# Pairing with an Exposed Strand: A Minibinder Against LptC

## The site and the starting design

The most distinctive residue of this site is a phenylalanine near the start of an exposed target strand, an oily side chain with charged and polar neighbours. The target is the periplasmic protein LptC from Betaproteobacteria, part of the machinery that carries lipopolysaccharide to the outer membrane.

Target sequence: MRLRTDSLFPLAVLALLAGLTFWLERITREEPPRSDGRTRHDPDFIVDGFDLRQFGESGGLHYALVARRMVHYPDDATTEASQPALSWFGAPATAHLSADRGRIDADGTRIVLTDNVEARREATARTPALRVMTSELTVLPDTGMAVTTAAVRIVQGASVITGTGLEMNREEGIVKLKANVRATLDRPGK

Starting binder sequence: PLEVPPPNYWFRADGITPFGPVAEVARRMERRLADADDDDPDRSPVRAIYYGIYRALLERERRRQ

Backbone model:
Amino acid sequence: MRLRTDSLFPLAVLALLAGLTFWLERITREEPPRSDGRTRHDPDFIVDGFDLRQFGESGGLHYALVARRMVHYPDDATTEASQPALSWFGAPATAHLSADRGRIDADGTRIVLTDNVEARREATARTPALRVMTSELTVLPDTGMAVTTAAVRIVQGASVITGTGLEMNREEGIVKLKANVRATLDRPGK
Amino acid sequence: PLEVPPPNYWFRADGITPFGPVAEVARRMERRLADADDDDPDRSPVRAIYYGIYRALLERERRRQ
């Protein structure tokens, strides 16, 4: 019985798997074959305690994404997250986005956050912290847009603004409320 | 374009439960990476998610051996 031979066998298997993966990528540029039409909506993997951090080239933390659980579904290539929370540490201020549930579509161009959705921007020297609360928010990561048709509550300092429907763009800094806008401002400036 | 270095990601999970062979799951994730836009990872957190999961699955398979 040779224990050293057993140690080399796992390395050989790993090298084969890596080689097969690389080779298949070079050959298969097409869509995978469609499975049968009777497949239920079954997951292919579940991640518990998901924690991902991305750093810029200078070593500074750029963003963090956590979720209690992430479930990927191969039939429609979607991913569902429980308790997702995203933090963005770029200029001009740190921003946070959280909800009870999140759904990422197949190509990752649309993320729908549902239930207890909160977007928060930390205070800066010039502006108080900003909080936006709603029941649903659709995020388009490629454009930096976030939209909802639901009721929205916005709090900044002592000011409270409510409305129905919101559209905002992270890069432009534009926030549009669509309907039923009511505001209670801290000081009118008179 | 592609002088971009590998993403500077740190990924951690309390547990990963794959259904079906790990190599098959890894191939699916690689195909999704190949089909995704080649945007900067700093501007596309979806790519960062798939890359993190893919790395974790390969690491788990490596440790099982």

That phenylalanine is the target's Phe45. In the starting model, the binder's first strand runs alongside target residues 44 to 55, joined by backbone hydrogen bonds. Its two helices cover Phe45, Phe50 and the surface around them. The structures and the rankings alike are computed: they reflect how good each interface is predicted to look, and no experiment stands behind them.

## The paired strand and the first helix

The first variant carried D14Q, R27W and P45A. In the template, binder Asp14 made a backbone hydrogen bond with target Asp48 and packed on Gly49, Arg27 lay against target Leu24, and Pro45 covered target Tyr63 and Pro141. The variant scores far below the template, which was kept. The model found no reliable placement for it, so there are no new contacts to explain the loss or divide the blame.

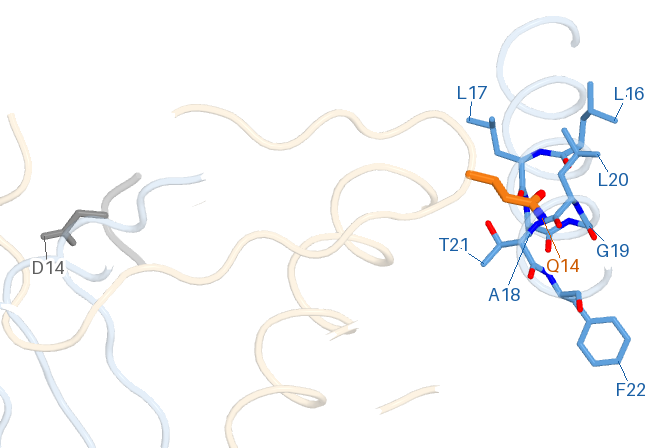
Binder substitution D14Q, laid onto the earlier design's pose, with the old side chain gray, the new one orange and target residues including Leu16, Leu20 and Phe22 blue. The close-ups each come from a single predicted structure, whose polar contacts are dashed; the description keeps to bonds found in a majority of the models.

The next variant combined Y9N, D14H, R27M and R62I. Binder Tyr9 had packed on target Leu52 and Gln54; Asp14 and Arg27 had the contacts just described, and Arg62 had no steady one. Predicted binding is far weaker, and the template stayed. Again no dependable pose emerged. Asparagine, smaller and more polar than tyrosine, probably covers Leu52 less well, but four changes came together.

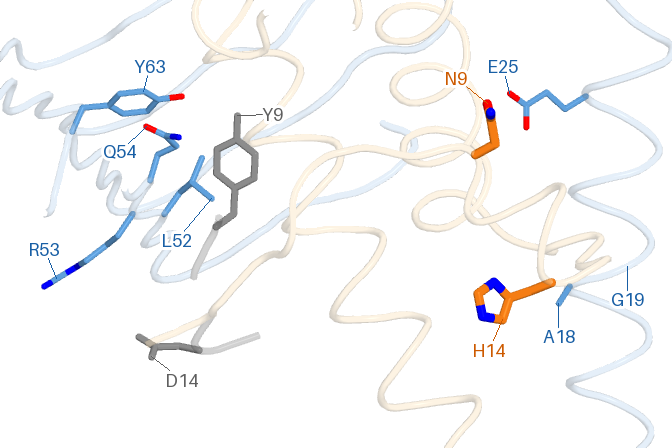
Binder substitutions Y9N and D14H, laid onto the earlier design's pose, near target Leu52, Arg53, Gln54 and Tyr63.

## The strand's far end and the loop before helix 2

Here the substitutions were F19L, D39E and S44N. Binder Phe19 packed on target Pro43, Asp44, Phe45 and Ile46 and made a backbone hydrogen bond with Asp44. Asp39 had no steady contact, and Ser44 only grazed target Tyr63. This variant scores above the template and replaced it. Leu19 kept the backbone bond and most of the packing, while Asn44 packed on target Pro141 and hydrogen-bonded with Asp142. Elsewhere, binder Met29 reached target His72, Val46 reached Ile111, and Arg43 formed a salt bridge with Glu171. Asparagine's polar group probably suits the acidic Asp142, though its share of the gain is unknown.

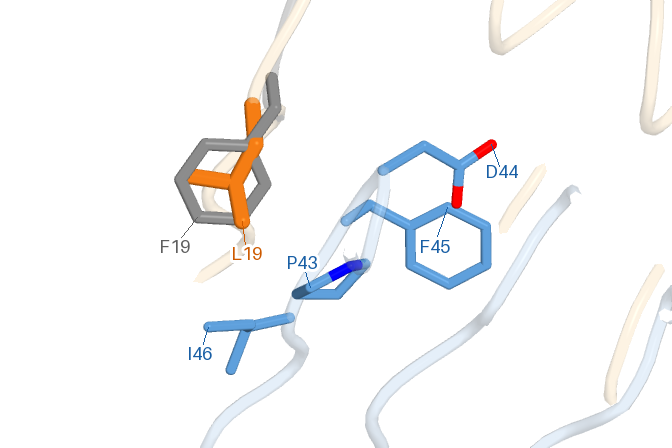
Binder substitution F19L beside target Pro43, Asp44, Phe45 and Ile46.

I16L, T17F, V25I and A48Y followed. Binder Ile16 packed on target Val47, Thr17 made a backbone hydrogen bond with Ile46, Val25 touched Phe45, and Ala48 sat on Leu52. The combination is expected to reduce affinity greatly, so the template was unchanged. No trustworthy pose came back. Phenylalanine and tyrosine are much larger than the threonine and alanine they replaced, and may simply not have fitted.

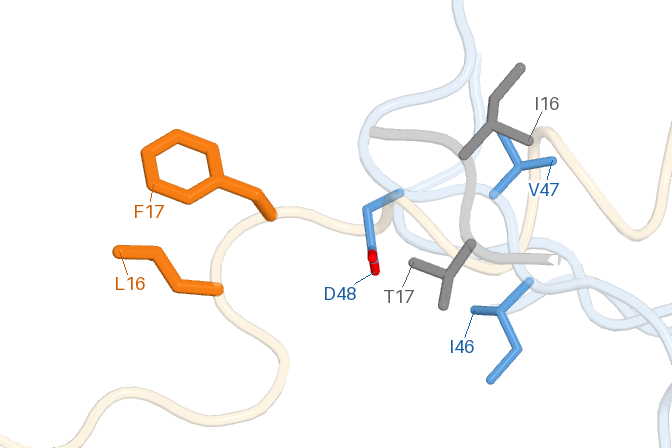
Binder substitutions I16L and T17F, laid onto the earlier design's pose, near target Ile46, Val47 and Asp48.

Another variant brought together R12H, L19Y, E39L and N44K. Binder Arg12 made a backbone hydrogen bond with target Asp51, Leu19 held the strand's end at Asp44, Glu39 skimmed Asp142, and Asn44 both packed on Pro141 and hydrogen-bonded with Asp142. It scores far below the template, which remained in place. The interface could not be modelled with confidence, and nothing in the contacts singles out a culprit.

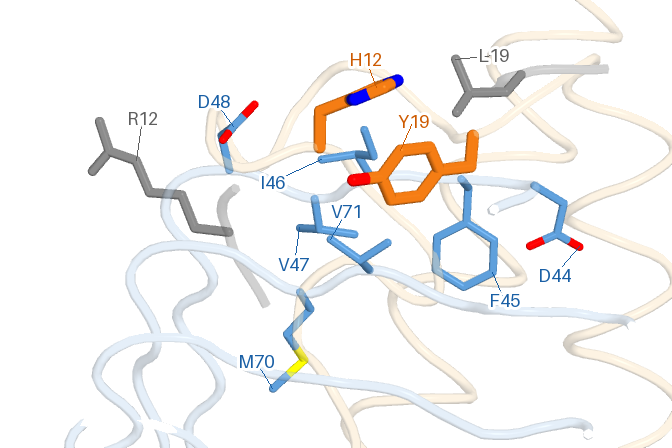
Binder substitutions L19Y and R12H, laid onto the earlier design's pose, near target Asp44, Phe45, Ile46 and Asp48.

## The strand's centre and the second helix

R12L, A13I, E39D and I53V were then combined. Binder Arg12 and Glu39 had the contacts just given, Ala13 lightly touched target Val47, Asp48 and Gly49, and Ile53 packed on Phe45, Val47 and Phe50. Predicted binding is about level with the template, which was retained. Leu12 kept its backbone bond and Ile13 now packed on Val47 and Phe50, but Val53 held only Phe45, and Asp39 touched nothing steadily. Binder Arg43 also lost its salt bridge with Glu171. The better cover at position 13 may have been offset by losses elsewhere.

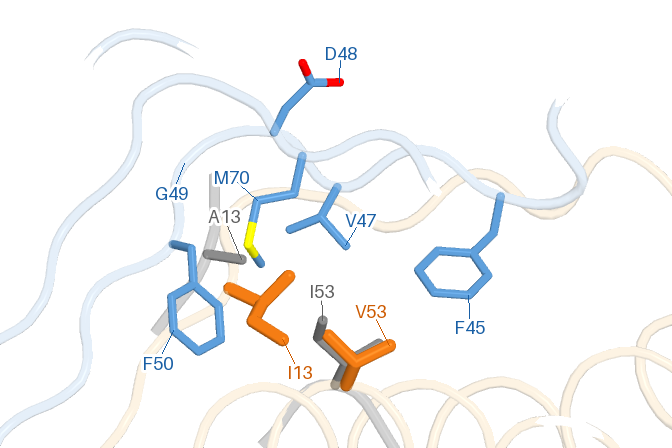
Binder substitutions I53V and A13I near target Phe45, Val47, Phe50 and Met70.

The following variant had T17I, M29T, R43H and A48K. Binder Thr17 made its backbone bond with target Ile46, Met29 packed on Phe45 and His72, and Ala48 sat on Leu52. Arg43 hydrogen-bonded to the backbone of Asp142 and paired with Glu171, despite lying near the like-charged Arg170. Predicted binding is far weaker, leaving the template as it was. Ile17 kept its bond and Lys48 packed on Leu52 and Gln54, but Thr29 merely brushed Phe45 and His43 only grazed Asp142. Threonine is smaller than methionine, so thinner cover over Phe45 is a likely contributor.

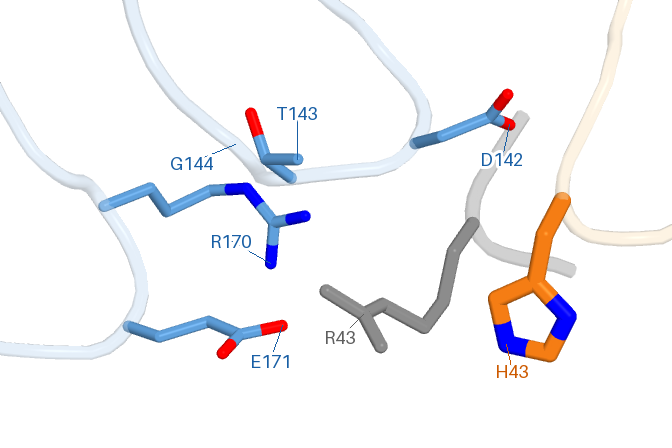
Binder substitution R43H near target Asp142, Arg170 and Glu171.

A13G, I16S and I49L came next. Binder Ala13 lay lightly on target Val47, Asp48 and Gly49, Ile16 packed on Val47, and Ile49 filled the space beside Phe50, Leu65 and Met70. This variant is expected to have much reduced affinity, and the template was not replaced. The model did not settle on a convincing pose. Serine, small and polar, is probably a poor partner for Val47, although the other two changes may matter as much.

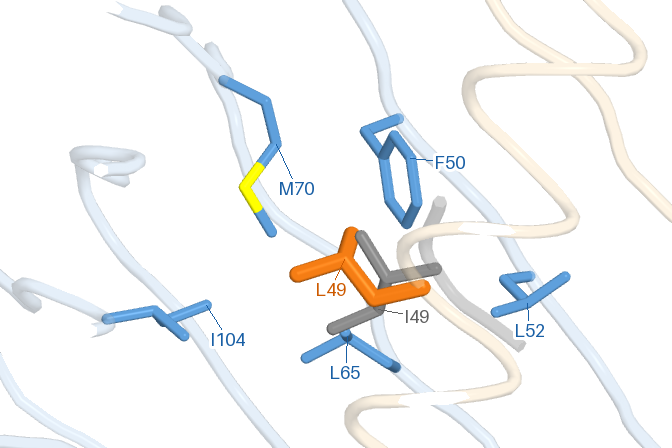
Binder substitution I49L near target Phe50, Leu65, Met70 and Ile104.

Then came E39L, N44Y and I53Y. Binder Glu39 skimmed target Asp142, Asn44 packed on Pro141 and hydrogen-bonded with Asp142, and Ile53 packed on Phe45, Val47 and Phe50. The variant scores far below the template, and none of it was carried forward. Its placement was too uncertain to read contacts from. Tyrosine is bulkier than isoleucine and may have been too large for position 53.

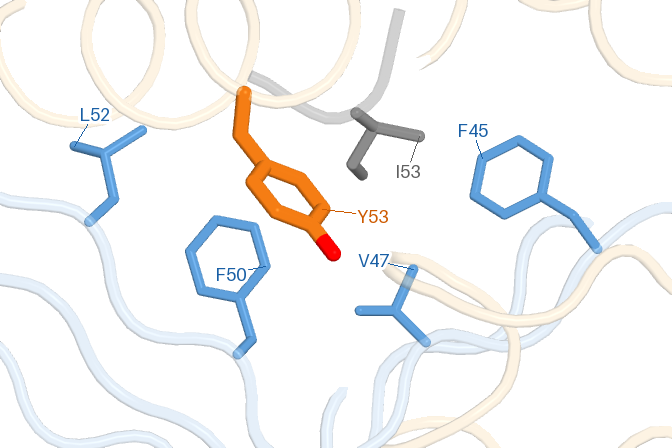
Binder substitution I53Y, laid onto the earlier design's pose, near target Phe45, Val47, Phe50 and Leu52.

## From Asp48 to the strand's ends

One variant had two substitutions, A13L and G15T. Binder Ala13 only lightly touched target Val47, Asp48 and Gly49, while Gly15 made a backbone hydrogen bond with Asp48. Predicted binding is stronger, and this became the template. Leu13 now packed on Val47 and Phe50; Thr15 kept the backbone bond and added a side-chain hydrogen bond with Asp48. Greater oily cover and a new polar contact plausibly both helped, but the two were not separated.

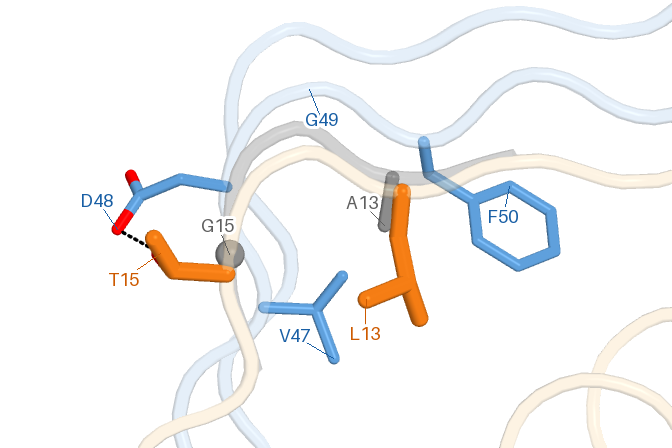
Binder substitutions G15T and A13L near target Val47, Asp48, Gly49 and Phe50.

Y9Q, R12M, L19Q and D42E were tried on this new template. Binder Tyr9 packed on target Leu52 and Gln54, and Arg12 now had a salt bridge with Asp51 besides its backbone bond. Leu19 packed on Pro43, Asp44 and Ile46, and Asp42 hydrogen-bonded with Gln54. Affinity is expected to fall sharply, and the template held. No firm pose was obtained. Polar glutamine is probably a weak substitute for tyrosine or leucine against oily neighbours.

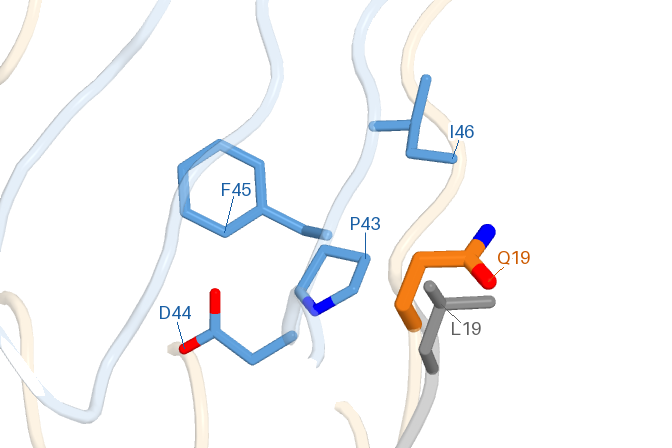
Binder substitution L19Q, laid onto the earlier design's pose, near target Pro43, Asp44, Phe45 and Ile46.

Another set was F11P, L19V, R28K and R32K. Binder Phe11 packed on target Leu52, and Leu19 was placed as before. Arg28 formed a salt bridge with Asp44 and packed on Pro74. Arg32 hydrogen-bonded with His72 and with the backbone of Ala77, Asp105 and Ala106. The variant scores far below the template, which was kept. With no confident model, the cause stays open; proline often disrupts strands, so F11P is one suspect.

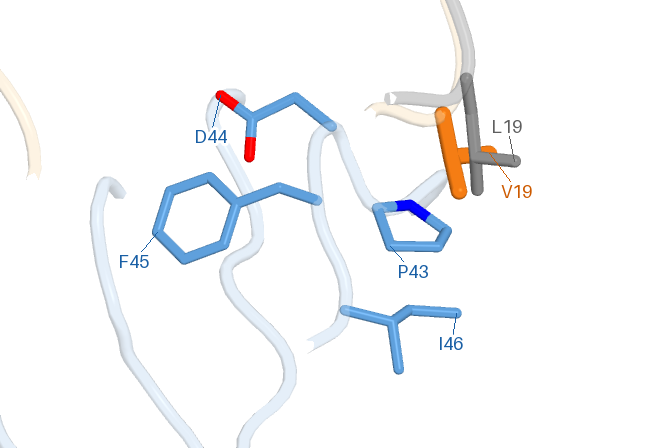
Binder substitution L19V near target Pro43, Asp44, Phe45 and Ile46.

F11L, R12A, G20E and A36F made up the next variant. Binder Phe11 packed on target Leu52, Arg12 had its backbone bond and salt bridge with Asp51, Gly20 sat close to Asp44, and Ala36 had no steady contact. This combination is expected to enhance affinity, and it became the template. Leu11 packed on both Phe50 and Leu52. Ala12 kept the backbone bond without the salt bridge, Glu20 packed on Asp44 despite the like charge, and Phe36 came near Asp107 and Gly108. The wider oily contact at position 11 may have contributed.

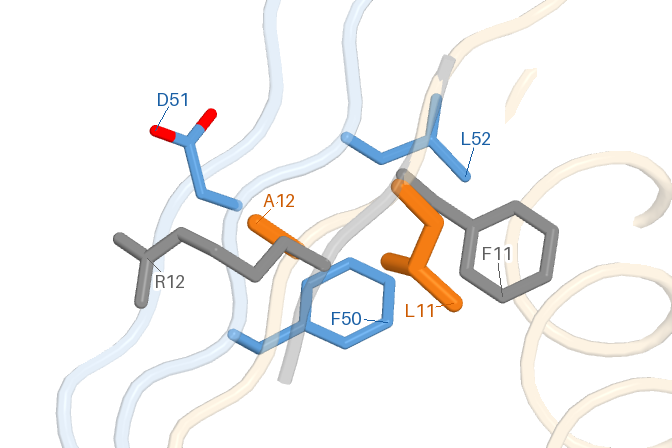
Binder substitutions F11L and R12A near target Phe50, Asp51 and Leu52.

W10E, I16V and R43A were tested together. Binder Trp10 made a backbone hydrogen bond with target Arg53 and packed on it, Ile16 packed on Val47, and Arg43 lightly touched Pro141 and Asp142. The result is practically even with the template, which was retained. Glu10 kept the backbone bond and packed on Phe55 instead, Val16 still covered Val47, and Ala43 had no steady contact. Valine's similarity to isoleucine may help explain the small effect.

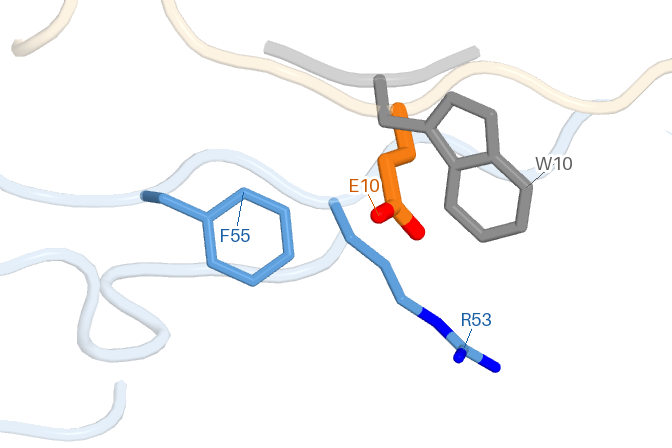
Binder substitution W10E near target Arg53 and Phe55.

Y9F was paired with V46A. Binder Tyr9 packed on target Leu52, and Val46 on Ile104, Gly108 and Ile111. The pair scores below the template, which stayed. Phe9 packed on Leu52 and Gln54, but Ala46 only skimmed Ile104 and Gly108, and binder Asn44 lost its hydrogen bond with Asp142. Alanine's smaller side chain probably left this patch less covered, though Y9F was not tested alone.

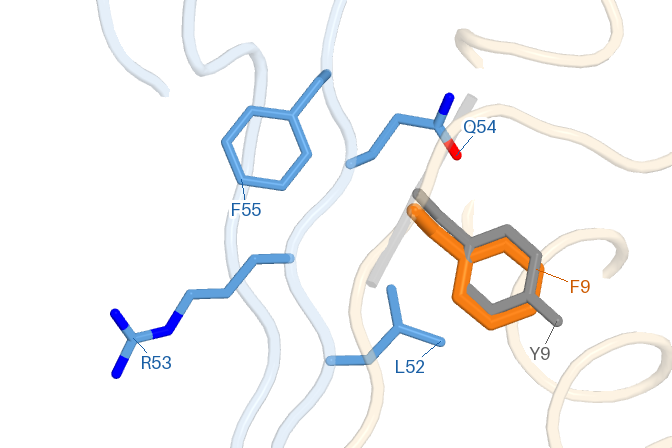
Binder substitution Y9F near target Leu52, Arg53, Gln54 and Phe55.

L11H, D42Q, I49D and Y50W were also combined. Binder Leu11 packed on target Phe50 and Leu52, and Asp42 hydrogen-bonded with Gln54. Ile49 packed on Phe50, Leu65 and Met70, and Tyr50 hydrogen-bonded with Thr79. Predicted binding is far weaker, so the template stood. The pose shifted: His11 kept only Leu52, Gln42 grazed Gln54 and Phe55, Asp49 lost all steady contact, and Trp50 merely neared Gly108. A charged aspartate is probably ill suited to the oily surroundings of position 49.

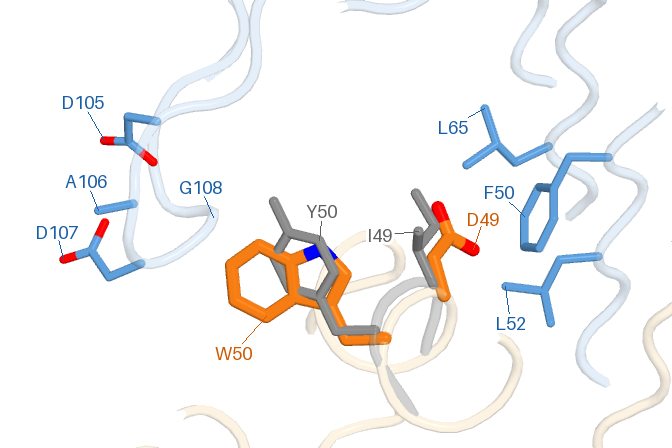
Binder substitutions Y50W and I49D near target Phe50, Leu65, Asp105 and Gly108.

## The complete interface

The best design overall is the variant that introduced F11L, R12A, G20E and A36F, on top of F19L, D39E, S44N, A13L and G15T. It is predicted to bind far more strongly than the starting design, and its modelled interface is confident.

Final binder sequence: PLEVPPPNYWLALDTITPLEPVAEVARRMERRLADFDDEDPDRNPVRAIYYGIYRALLERERRRQ

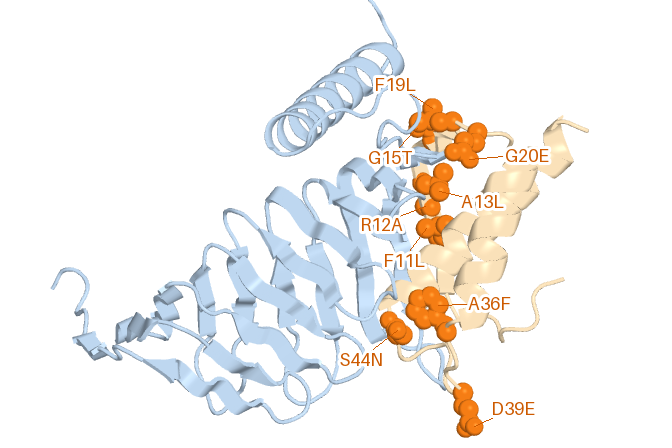
The whole final complex, with the target pale blue, the binder pale orange and the side chains that differ from the start shown as orange spheres.

## What this target wants from a binder

The predictions favor a binder strand that pairs with target residues 44 to 55. Backbone bonds supply much of that pairing, so some side chains there can vary: position 12 tolerated leucine and ended as alanine, though bundles with histidine or methionine there failed.

Over the target's Val47, Phe50 and Leu52, the predictions favor medium-sized oily side chains, with leucine at positions 11 and 13 and isoleucine or valine at 16. Leucine also serves at 19, where tyrosine, glutamine and valine appeared only in failed combinations. Threonine at 15 adds a polar contact with target Asp48.

On the helices, Met29, Ile49 and Ile53 cover the oily surface around Phe45 and Phe50, while Val46 covers Ile104 and Ile111. Arg28 and Arg32 offer charge and hydrogen bonds to Asp44 and His72. In the loop, asparagine at 44 suits Asp142.

The designs to avoid, on these predictions, put a charge at 49, trim 46 to alanine, or place bulky tyrosine at 48 or 53. Changes to Asp14 also appeared only in failed variants. Because these substitutions were always tested in company, each warning is a lead to test, not a settled rule.